The binder covers one face of a β-sheet in elongation factor P from Ruegeria; the target sequence may represent a single domain of the protein. This surface mixes hydrophobic and aromatic side chains with polar and charged ones, and the binder, a helical miniprotein of 73 residues, lays its second and third helices across it. All structures and outcomes described here are computed, and none is measured.

Target sequence: MLLQRLSLIAVSTLAPLASHATSALEVDEFTVNCVSELDGSTVTLARTAGTDKGHITTPTIEGEADIYPAGESMTYVLIKDETVVTFVMNYESLKYNMMVKSTTQTHDRGTCTQS

Starting binder: QEQQEEQQEQSGSNEKEIKKLKILMSELDDMLEYIKEEKKEADEDSKEELSTQIKDVEDTLEDVYNKLKEAEQ

Here is the predicted structure of the unmutated complex.
Amino acid sequence: MLLQRLSLIAVSTLAPLASHATSALEVDEFTVNCVSELDGSTVTLARTAGTDKGHITTPTIEGEADIYPAGESMTYVLIKDETVVTFVMNYESLKYNMMVKSTTQTHDRGTCTQS
Amino acid sequence: QEQQEEQQEQSGSNEKEIKKLKILMSELDDMLEYIKEEKKEADEDSKEELSTQIKDVEDTLEDVYNKLKEAEQ
Repeated sequence: MLLQRLSLIAVSTLAPLASHATSALEVDEFTVNCVSELDGSTVTLARTAGTDKGHITTPTIEGEADIYPAGESMTYVLIKDETVVTFVMNYESLKYNMMVKSTTQTHDRGTCTQS
Repeated sequence: QEQQEEQQEQSGSNEKEIKKLKILMSELDDMLEYIKEEKKEADEDSKEELSTQIKDVEDTLEDVYNKLKEAEQ
């Protein structure tokens, strides 16, 4: 039983984890990883605990987003460098719709997985 | 033409916030129309979920609209 005797895994938890609390542990940093059903590209979202601020990372742009929770959904909006990203996700089904408007407008949709 | 945004008055004329809120309403309205179109072609399980998402976006639009009314006040 190598796993058991190595309480080192717990020590790793003790190591100054510069990283945030991970998915299986907490929701004070809510993080989801999303995959487009249109082209397989990825989107990552995080919410900062205790705020209506988060972070969104798309293949083309990333930055701080404002979050608007309503009902069973969360909407992230990033406005940066003349680009607007609008991302809506249902937090029970983890399905999303996203628009990116810049010089062009694109739409995306897919499914997220809570980390 | 973007040189003077503070000389006017102070209360009620938050031009930056008003512009931001108008952008948000336009984006949410476009998103709503897109989701409604998606729902028309979705299978039955997806239709129910898209209906919930439509309602949630409509609620977000109402929230943003109320904030816009306050900013214009």

Each variant is compared with its parent, the best design up to that point, beginning with the starting binder.

## Variant 1: T60->W

Binder T60, in helix 3, rests against target Y68. With T60->W, predicted binding drops sharply. The tryptophan reaches target Y68, A70 and T75, but binder D56 loses contacts with target G71 and E72, and binder E49 no longer lies against target K95. The indole is probably too bulky here and disturbs the rest of the helix.

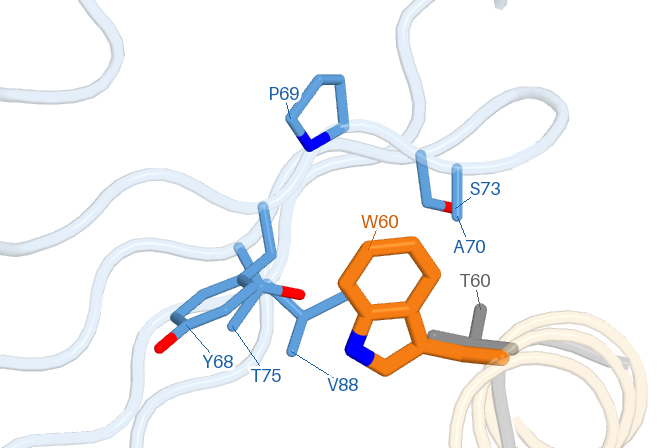
T60->W near target Y68, A70 and T75, with the old binder laid onto the new pose; in close-ups the old side chain is gray, the new one orange and the target's residues blue. Dashes in these pictures mark polar contacts in a single prediction; some don't hold up in repeat predictions, and the text doesn't count them.

## Variant 2: K20->R

Binder K20, in helix 2, forms a salt bridge with target D66. The K20->R variant is predicted to bind as well as the parent. The arginine gives up the bridge and lies against target I79, which suggests that this ion pair is replaceable.

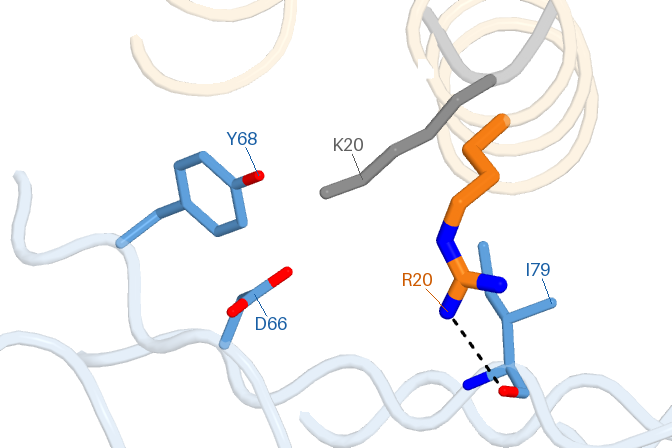
K20->R with target D66, Y68 and I79.

## Variant 3: E38->P/S46->Y

Binder E38 hydrogen-bonds to target N97 and pairs with target R109, whereas binder S46 has no lasting contact. The complex bearing E38->P/S46->Y is likely looser than the parent's. The proline makes no sustained contact, the tyrosine only grazes R109, and the salt bridge from binder E49 to target K95 disappears. Lost charge pairing and a proline within helix 2 are plausible causes, although the two substitutions are not separated.

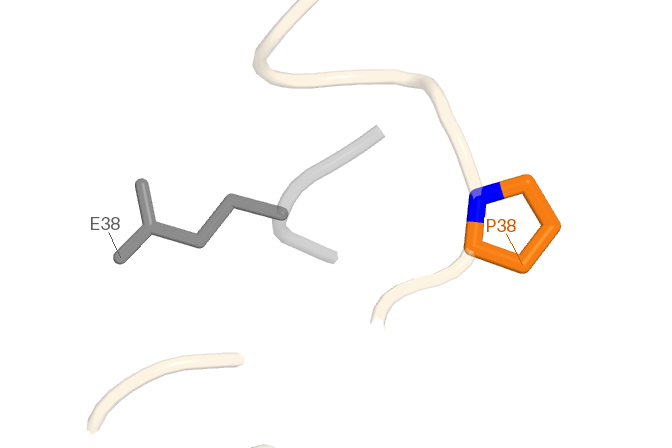
E38->P, with the old binder laid onto the new pose and no target residue close enough to draw.

## Variant 4: I23->V/D30->S

In helix 2, binder I23 brushes target V84, and D30 lies against target M99 while pairing with target K101. I23->V/D30->S probably makes no real difference to affinity. The valine lightly touches target I79 and V84, and the serine keeps the M99 contact without the salt bridge, which therefore appears dispensable.

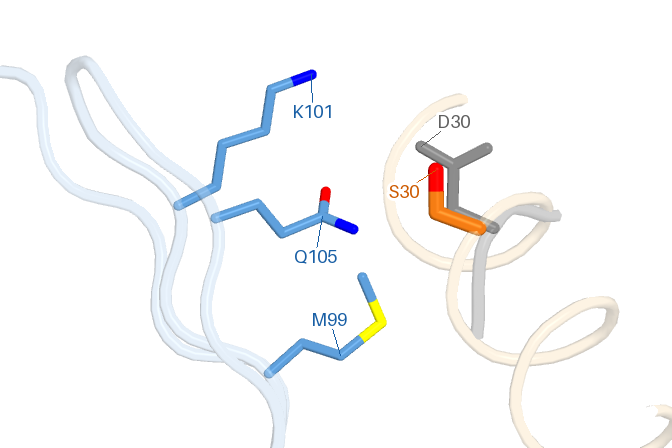
D30->S with target M99, K101 and Q105.

## Variant 5: I23->V

Here I23->V is made alone, shortening the binder side chain that brushes target V84. Binding is expected to stay about the same. The valine settles against target I79, so either branched hydrophobic residue seems to suit this position.

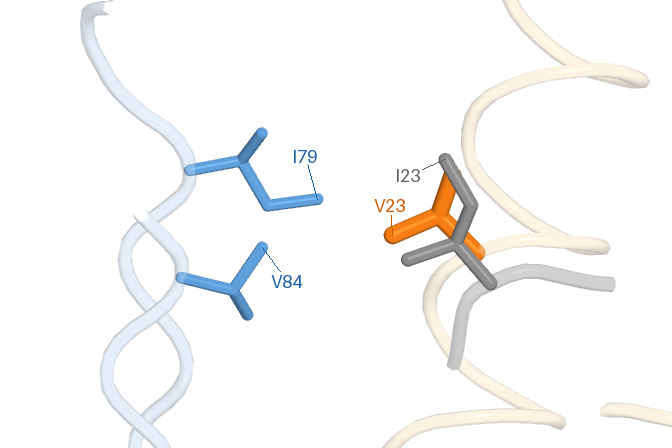
I23->V with target I79 and V84.

## Variant 6: I35->H

Binder I35, in helix 2, sits against target N97. With I35->H, modelled binding drops. The histidine adds a hydrogen bond to N97, but the binder moves on the sheet. Helix 2 gains some contacts, while binder E38, Q53 and D56 lose their packing against target R109, V88 and A70, respectively. Accommodating the polar ring apparently costs more than the hydrogen bond returns.

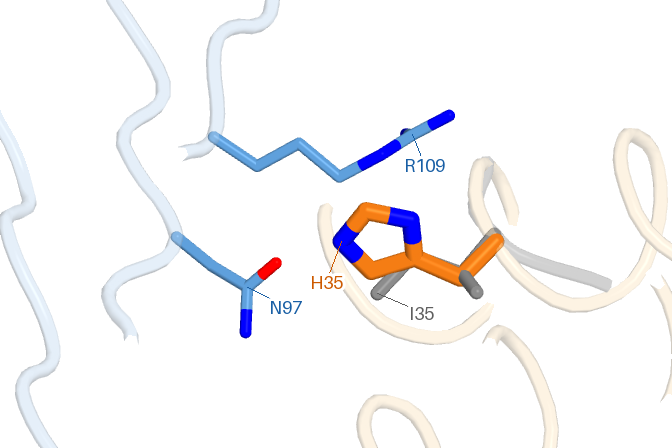
I35->H near target N97 and R109, with the old binder laid onto the new pose.

## Variant 7: L24->N/T52->V

Binder L24 lies against target Y68 and V77, and binder T52 skims target E72 and N90. The L24->N/T52->V variant is predicted to be as effective as the parent. The asparagine hydrogen-bonds to Y68 and still touches V77, while the valine meets E72. These contacts may offset the loss of the leucine's hydrophobic surface.

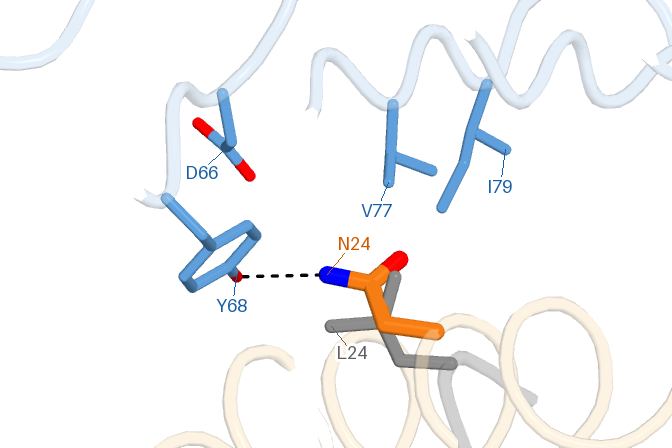
L24->N with target D66, Y68, V77 and I79.

## Variant 8: D56->Y

Binder D56, in helix 3, fits against target A70, G71 and S73, hydrogen-bonding to the backbone of E72 and S73 and to the S73 side chain. The complex with D56->Y is likely looser. The tyrosine touches target E72, S73 and N90 and hydrogen-bonds to N90, but the original bonds vanish, and binder Q53 and V57 come away from target V88. The ring probably holds helix 3 off the sheet.

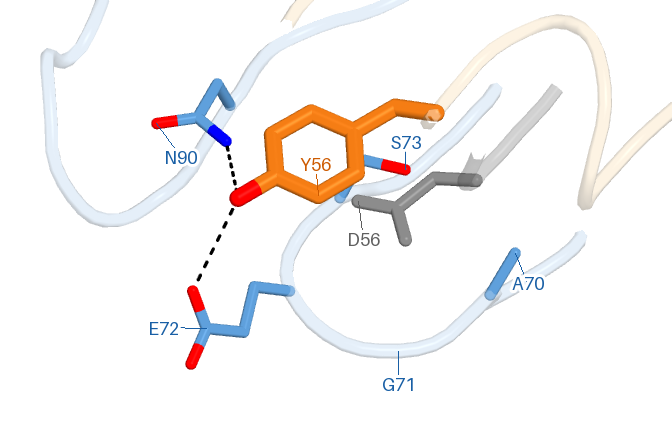
D56->Y with target A70, G71, E72, S73 and N90.

## Variant 9: E27->M/L50->T

Binder E27 lies against target V84 and forms a salt bridge with target K101, while binder L50 just reaches target N97. E27->M/L50->T probably brings a large loss in affinity. The methionine spreads over target V84, T86, M99 and K101, and the threonine has no persistent contact. The binder is displaced, and its M31 and Q53 leave target V88. Crowding by the methionine or poorer support between the helices without the leucine could each be responsible.

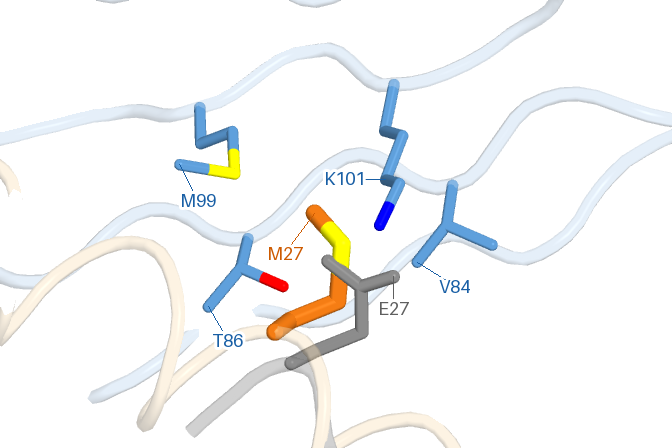
E27->M with target V84, T86, M99 and K101.

## Variant 10: Q53->E/D63->Y

In helix 3, binder Q53 touches target V88 and hydrogen-bonds to target N97, and D63 makes only glancing contact with target Y68. When Q53->E/D63->Y is introduced, binding is expected to improve, and this variant becomes the parent.

The glutamate keeps the N97 bond and adds a salt bridge to target R109, while the tyrosine covers target Y68, P69 and A70. Binder L21 and I23 now engage target Y68 and V84, and binder D56 moves from target A70 and G71 to a hydrogen bond with N90. Both charge complementarity and aromatic packing could explain the gain, and neither substitution is tested alone.

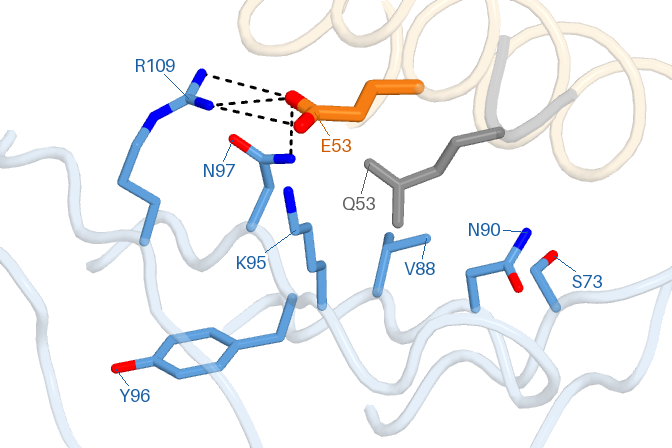
Q53->E with target V88, N97, R109 and their neighbours.

## Variant 11: Q8->K/K16->E

Binder Q8, in helix 1, and K16, in helix 2, have no regular contact with the target. With Q8->K/K16->E, predicted binding holds steady. The new residues also stay clear of the interface, which probably explains why their charges matter little.

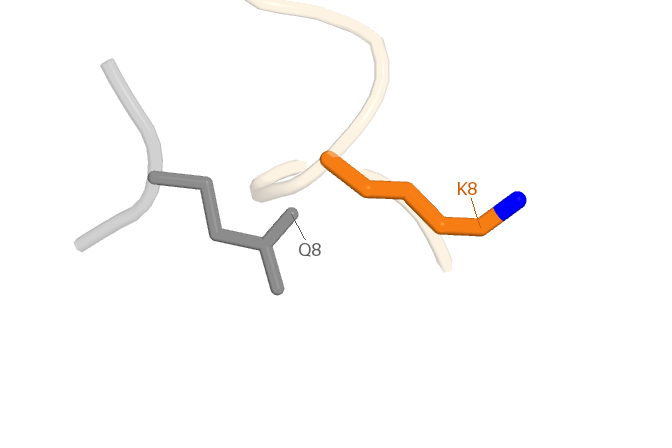
Q8->K, with the old binder laid onto the new pose and no target residue within drawing range.

## Variant 12: I35->L

I35->L alters the binder side chain resting on target N97. The variant is predicted to match the parent. The leucine only skims N97 and target R109. Set beside the histidine result, this suggests that an aliphatic shape that fits matters more here than close contact with N97.

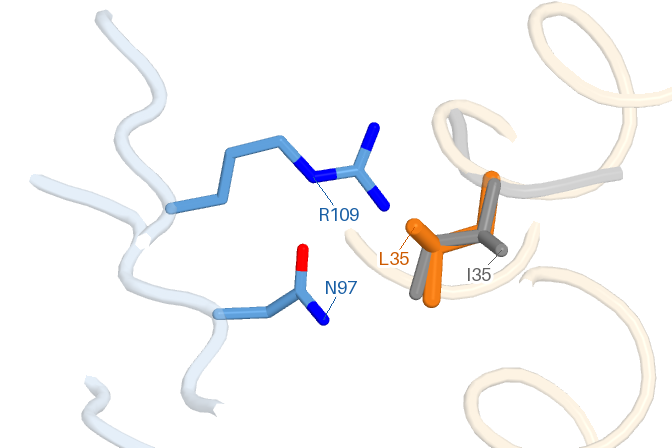
I35->L with target N97 and R109.

## Variant 13: Y34->I

Binder Y34, in helix 2, leans on target H107. The complex bearing Y34->I is likely no different in strength from the parent's. The isoleucine touches both H107 and target M99, so nonpolar contact seems sufficient without an aromatic ring.

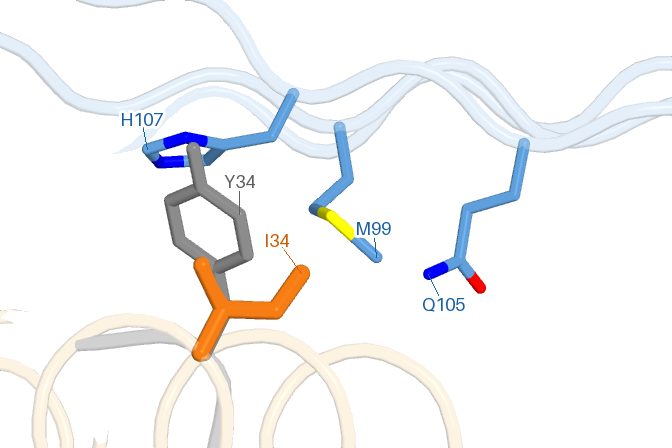
Y34->I with target M99, Q105 and H107.

## Variant 14: E27->V

Binder E27 still touches target V84 and pairs with target K101. E27->V probably brings a gain in affinity, and it is carried forward into the new parent.

The valine forfeits the salt bridge but nestles among target V84, M99 and K101, whose long side chain also offers nonpolar surface. Binder M31 leaves target T86, while binder V57 packs against target V88 and binder T60 hydrogen-bonds to target T75. A compact hydrophobic residue evidently suits this patch better than a carboxylate. By inference, the lost salt bridge alone is unlikely to explain the result for E27->M/L50->T.

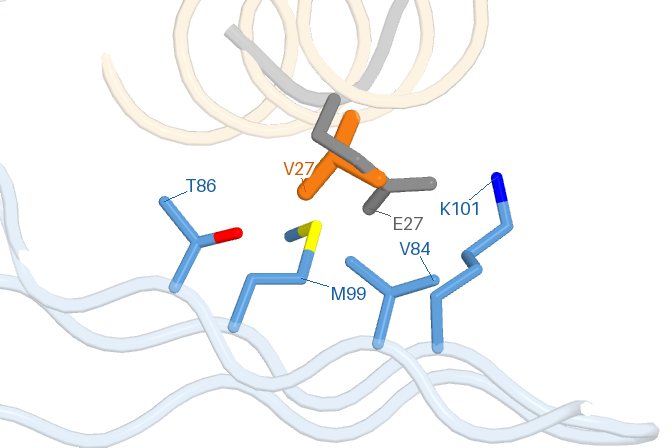
E27->V with target V84, T86, M99 and K101.

## Variant 15: E9->L

Binder E9, in helix 1, does not engage the target. With E9->L, binding is expected to stay about the same. The leucine is likewise uninvolved, and an added contact between binder K20 and target D66 has no evident effect.

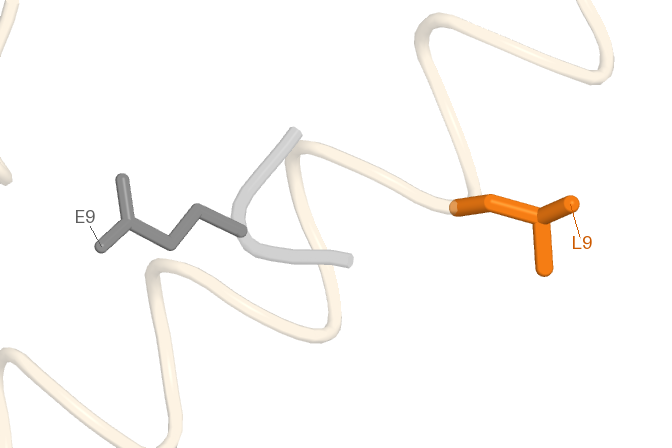
E9->L, with the old binder laid onto the new pose and no target residue near enough to show.

## Variant 16: V57->Y/D59->A

Binder V57 sits on target V88, and binder D59 brushes target A70 and G71. With V57->Y/D59->A, modelled binding drops. The tyrosine reaches V88 and target N97, and the alanine stays marginally in touch with A70. Binder M31 gains target H107 but loses V88 and N97, and binder I23 leaves target V84. The ring probably competes with M31 for space, though a contribution from the alanine cannot be excluded.

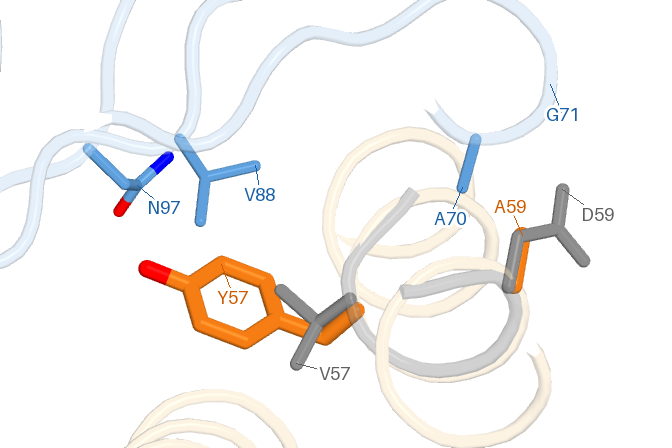
V57->Y/D59->A with target A70, G71, V88 and N97.

## Variant 17: Q4->E/E49->R

Binder Q4 has no stable contact, whereas binder E49, in helix 3, forms a salt bridge with target K95. The Q4->E/E49->R variant is predicted to bind about as well as the parent. Position 4 stays uninvolved, and the arginine loses the bridge and approaches the like charge of target R109. The contacts do not explain why this is tolerated.

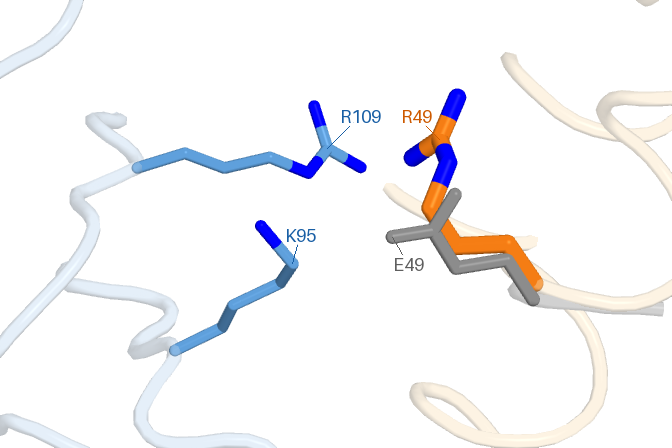
E49->R with target K95 and R109.

## Variant 18: S11->P

Binder S11 belongs to helix 1 and lies outside the interface. The complex with S11->P is likely as tight as the parent's. The proline makes no lasting contact either, and any local distortion presumably spares the binding helices.

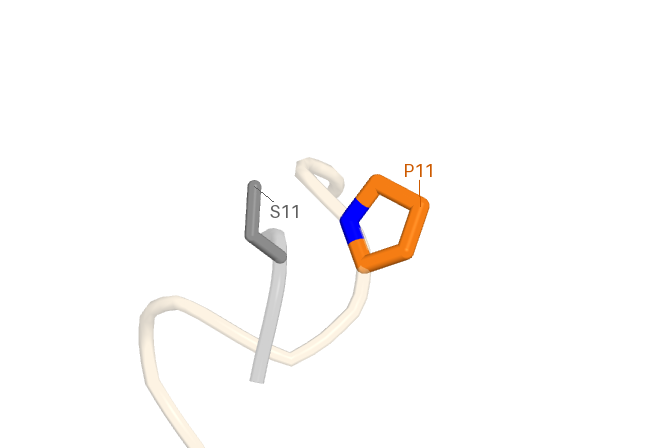
S11->P, with no target residue close enough to draw.

## Variant 19: D56->N/V57->A

In the current parent, binder D56 touches target S73 and hydrogen-bonds to target N90, while binder V57 rests on target V88. D56->N/V57->A probably makes no real difference to affinity. The asparagine preserves the N90 bond, the alanine only grazes V88, and binder E53 gains packing against target N97. Given the variants with tyrosine at these positions, this region appears to tolerate similar or smaller side chains more readily than larger ones.

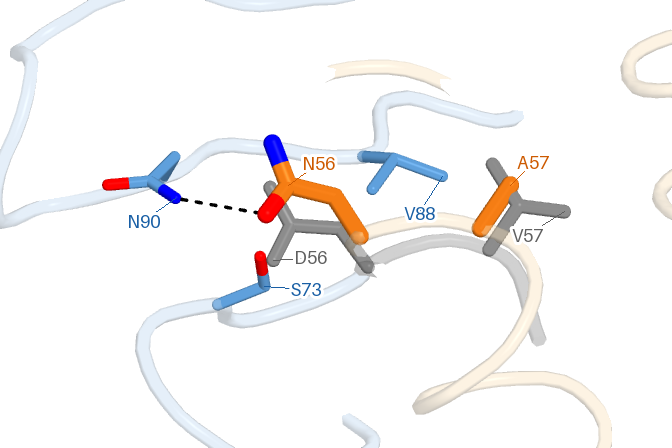
D56->N/V57->A with target S73, V88 and N90.

## What the target favors

The best design is variant 14, which carries E27->V/Q53->E/D63->Y. Its interface is modelled with confidence, and it is predicted to bind far better than the starting binder.

Final binder: QEQQEEQQEQSGSNEKEIKKLKILMSVLDDMLEYIKEEKKEADEDSKEELSTEIKDVEDTLEYVYNKLKEAEQ

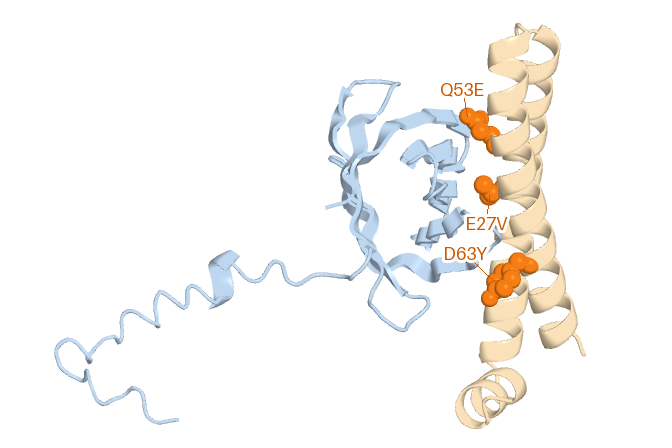
The whole final complex, with the target pale blue, the binder pale orange and the side chains that differ from the start as orange spheres.

Along binder helix 2, the predictions favor a compact hydrophobic residue at 27, facing target V84, M99 and K101, and an aliphatic one at 35, beside target N97. Position 34 accepts tyrosine or isoleucine against target H107. Binder M31, never substituted, spans target V88, N97, M98 and M99 at the centre of the interface.

Along helix 3, they favor the combination of glutamate at 53, reaching target N97 and R109, and tyrosine at 63, covering target Y68, P69 and A70. Binder L21, L24 and V64 also surround Y68. Between 53 and 63, modest side chains fit best: aspartate or asparagine at 56 for target N90, valine or alanine at 57 over target V88, and threonine at 60 against target T75.

The predictions disfavor large aromatic residues at binder positions 56 and 60 and histidine at 35. Paired substitutions also cast suspicion on tyrosine at 57, proline at 38 and E27->M/L50->T. The salt bridges from binder positions 20, 30 and 49 each appear dispensable, and the tested changes in helix 1 have little predicted effect. A new contact seems most useful when it leaves both binding helices seated on the sheet.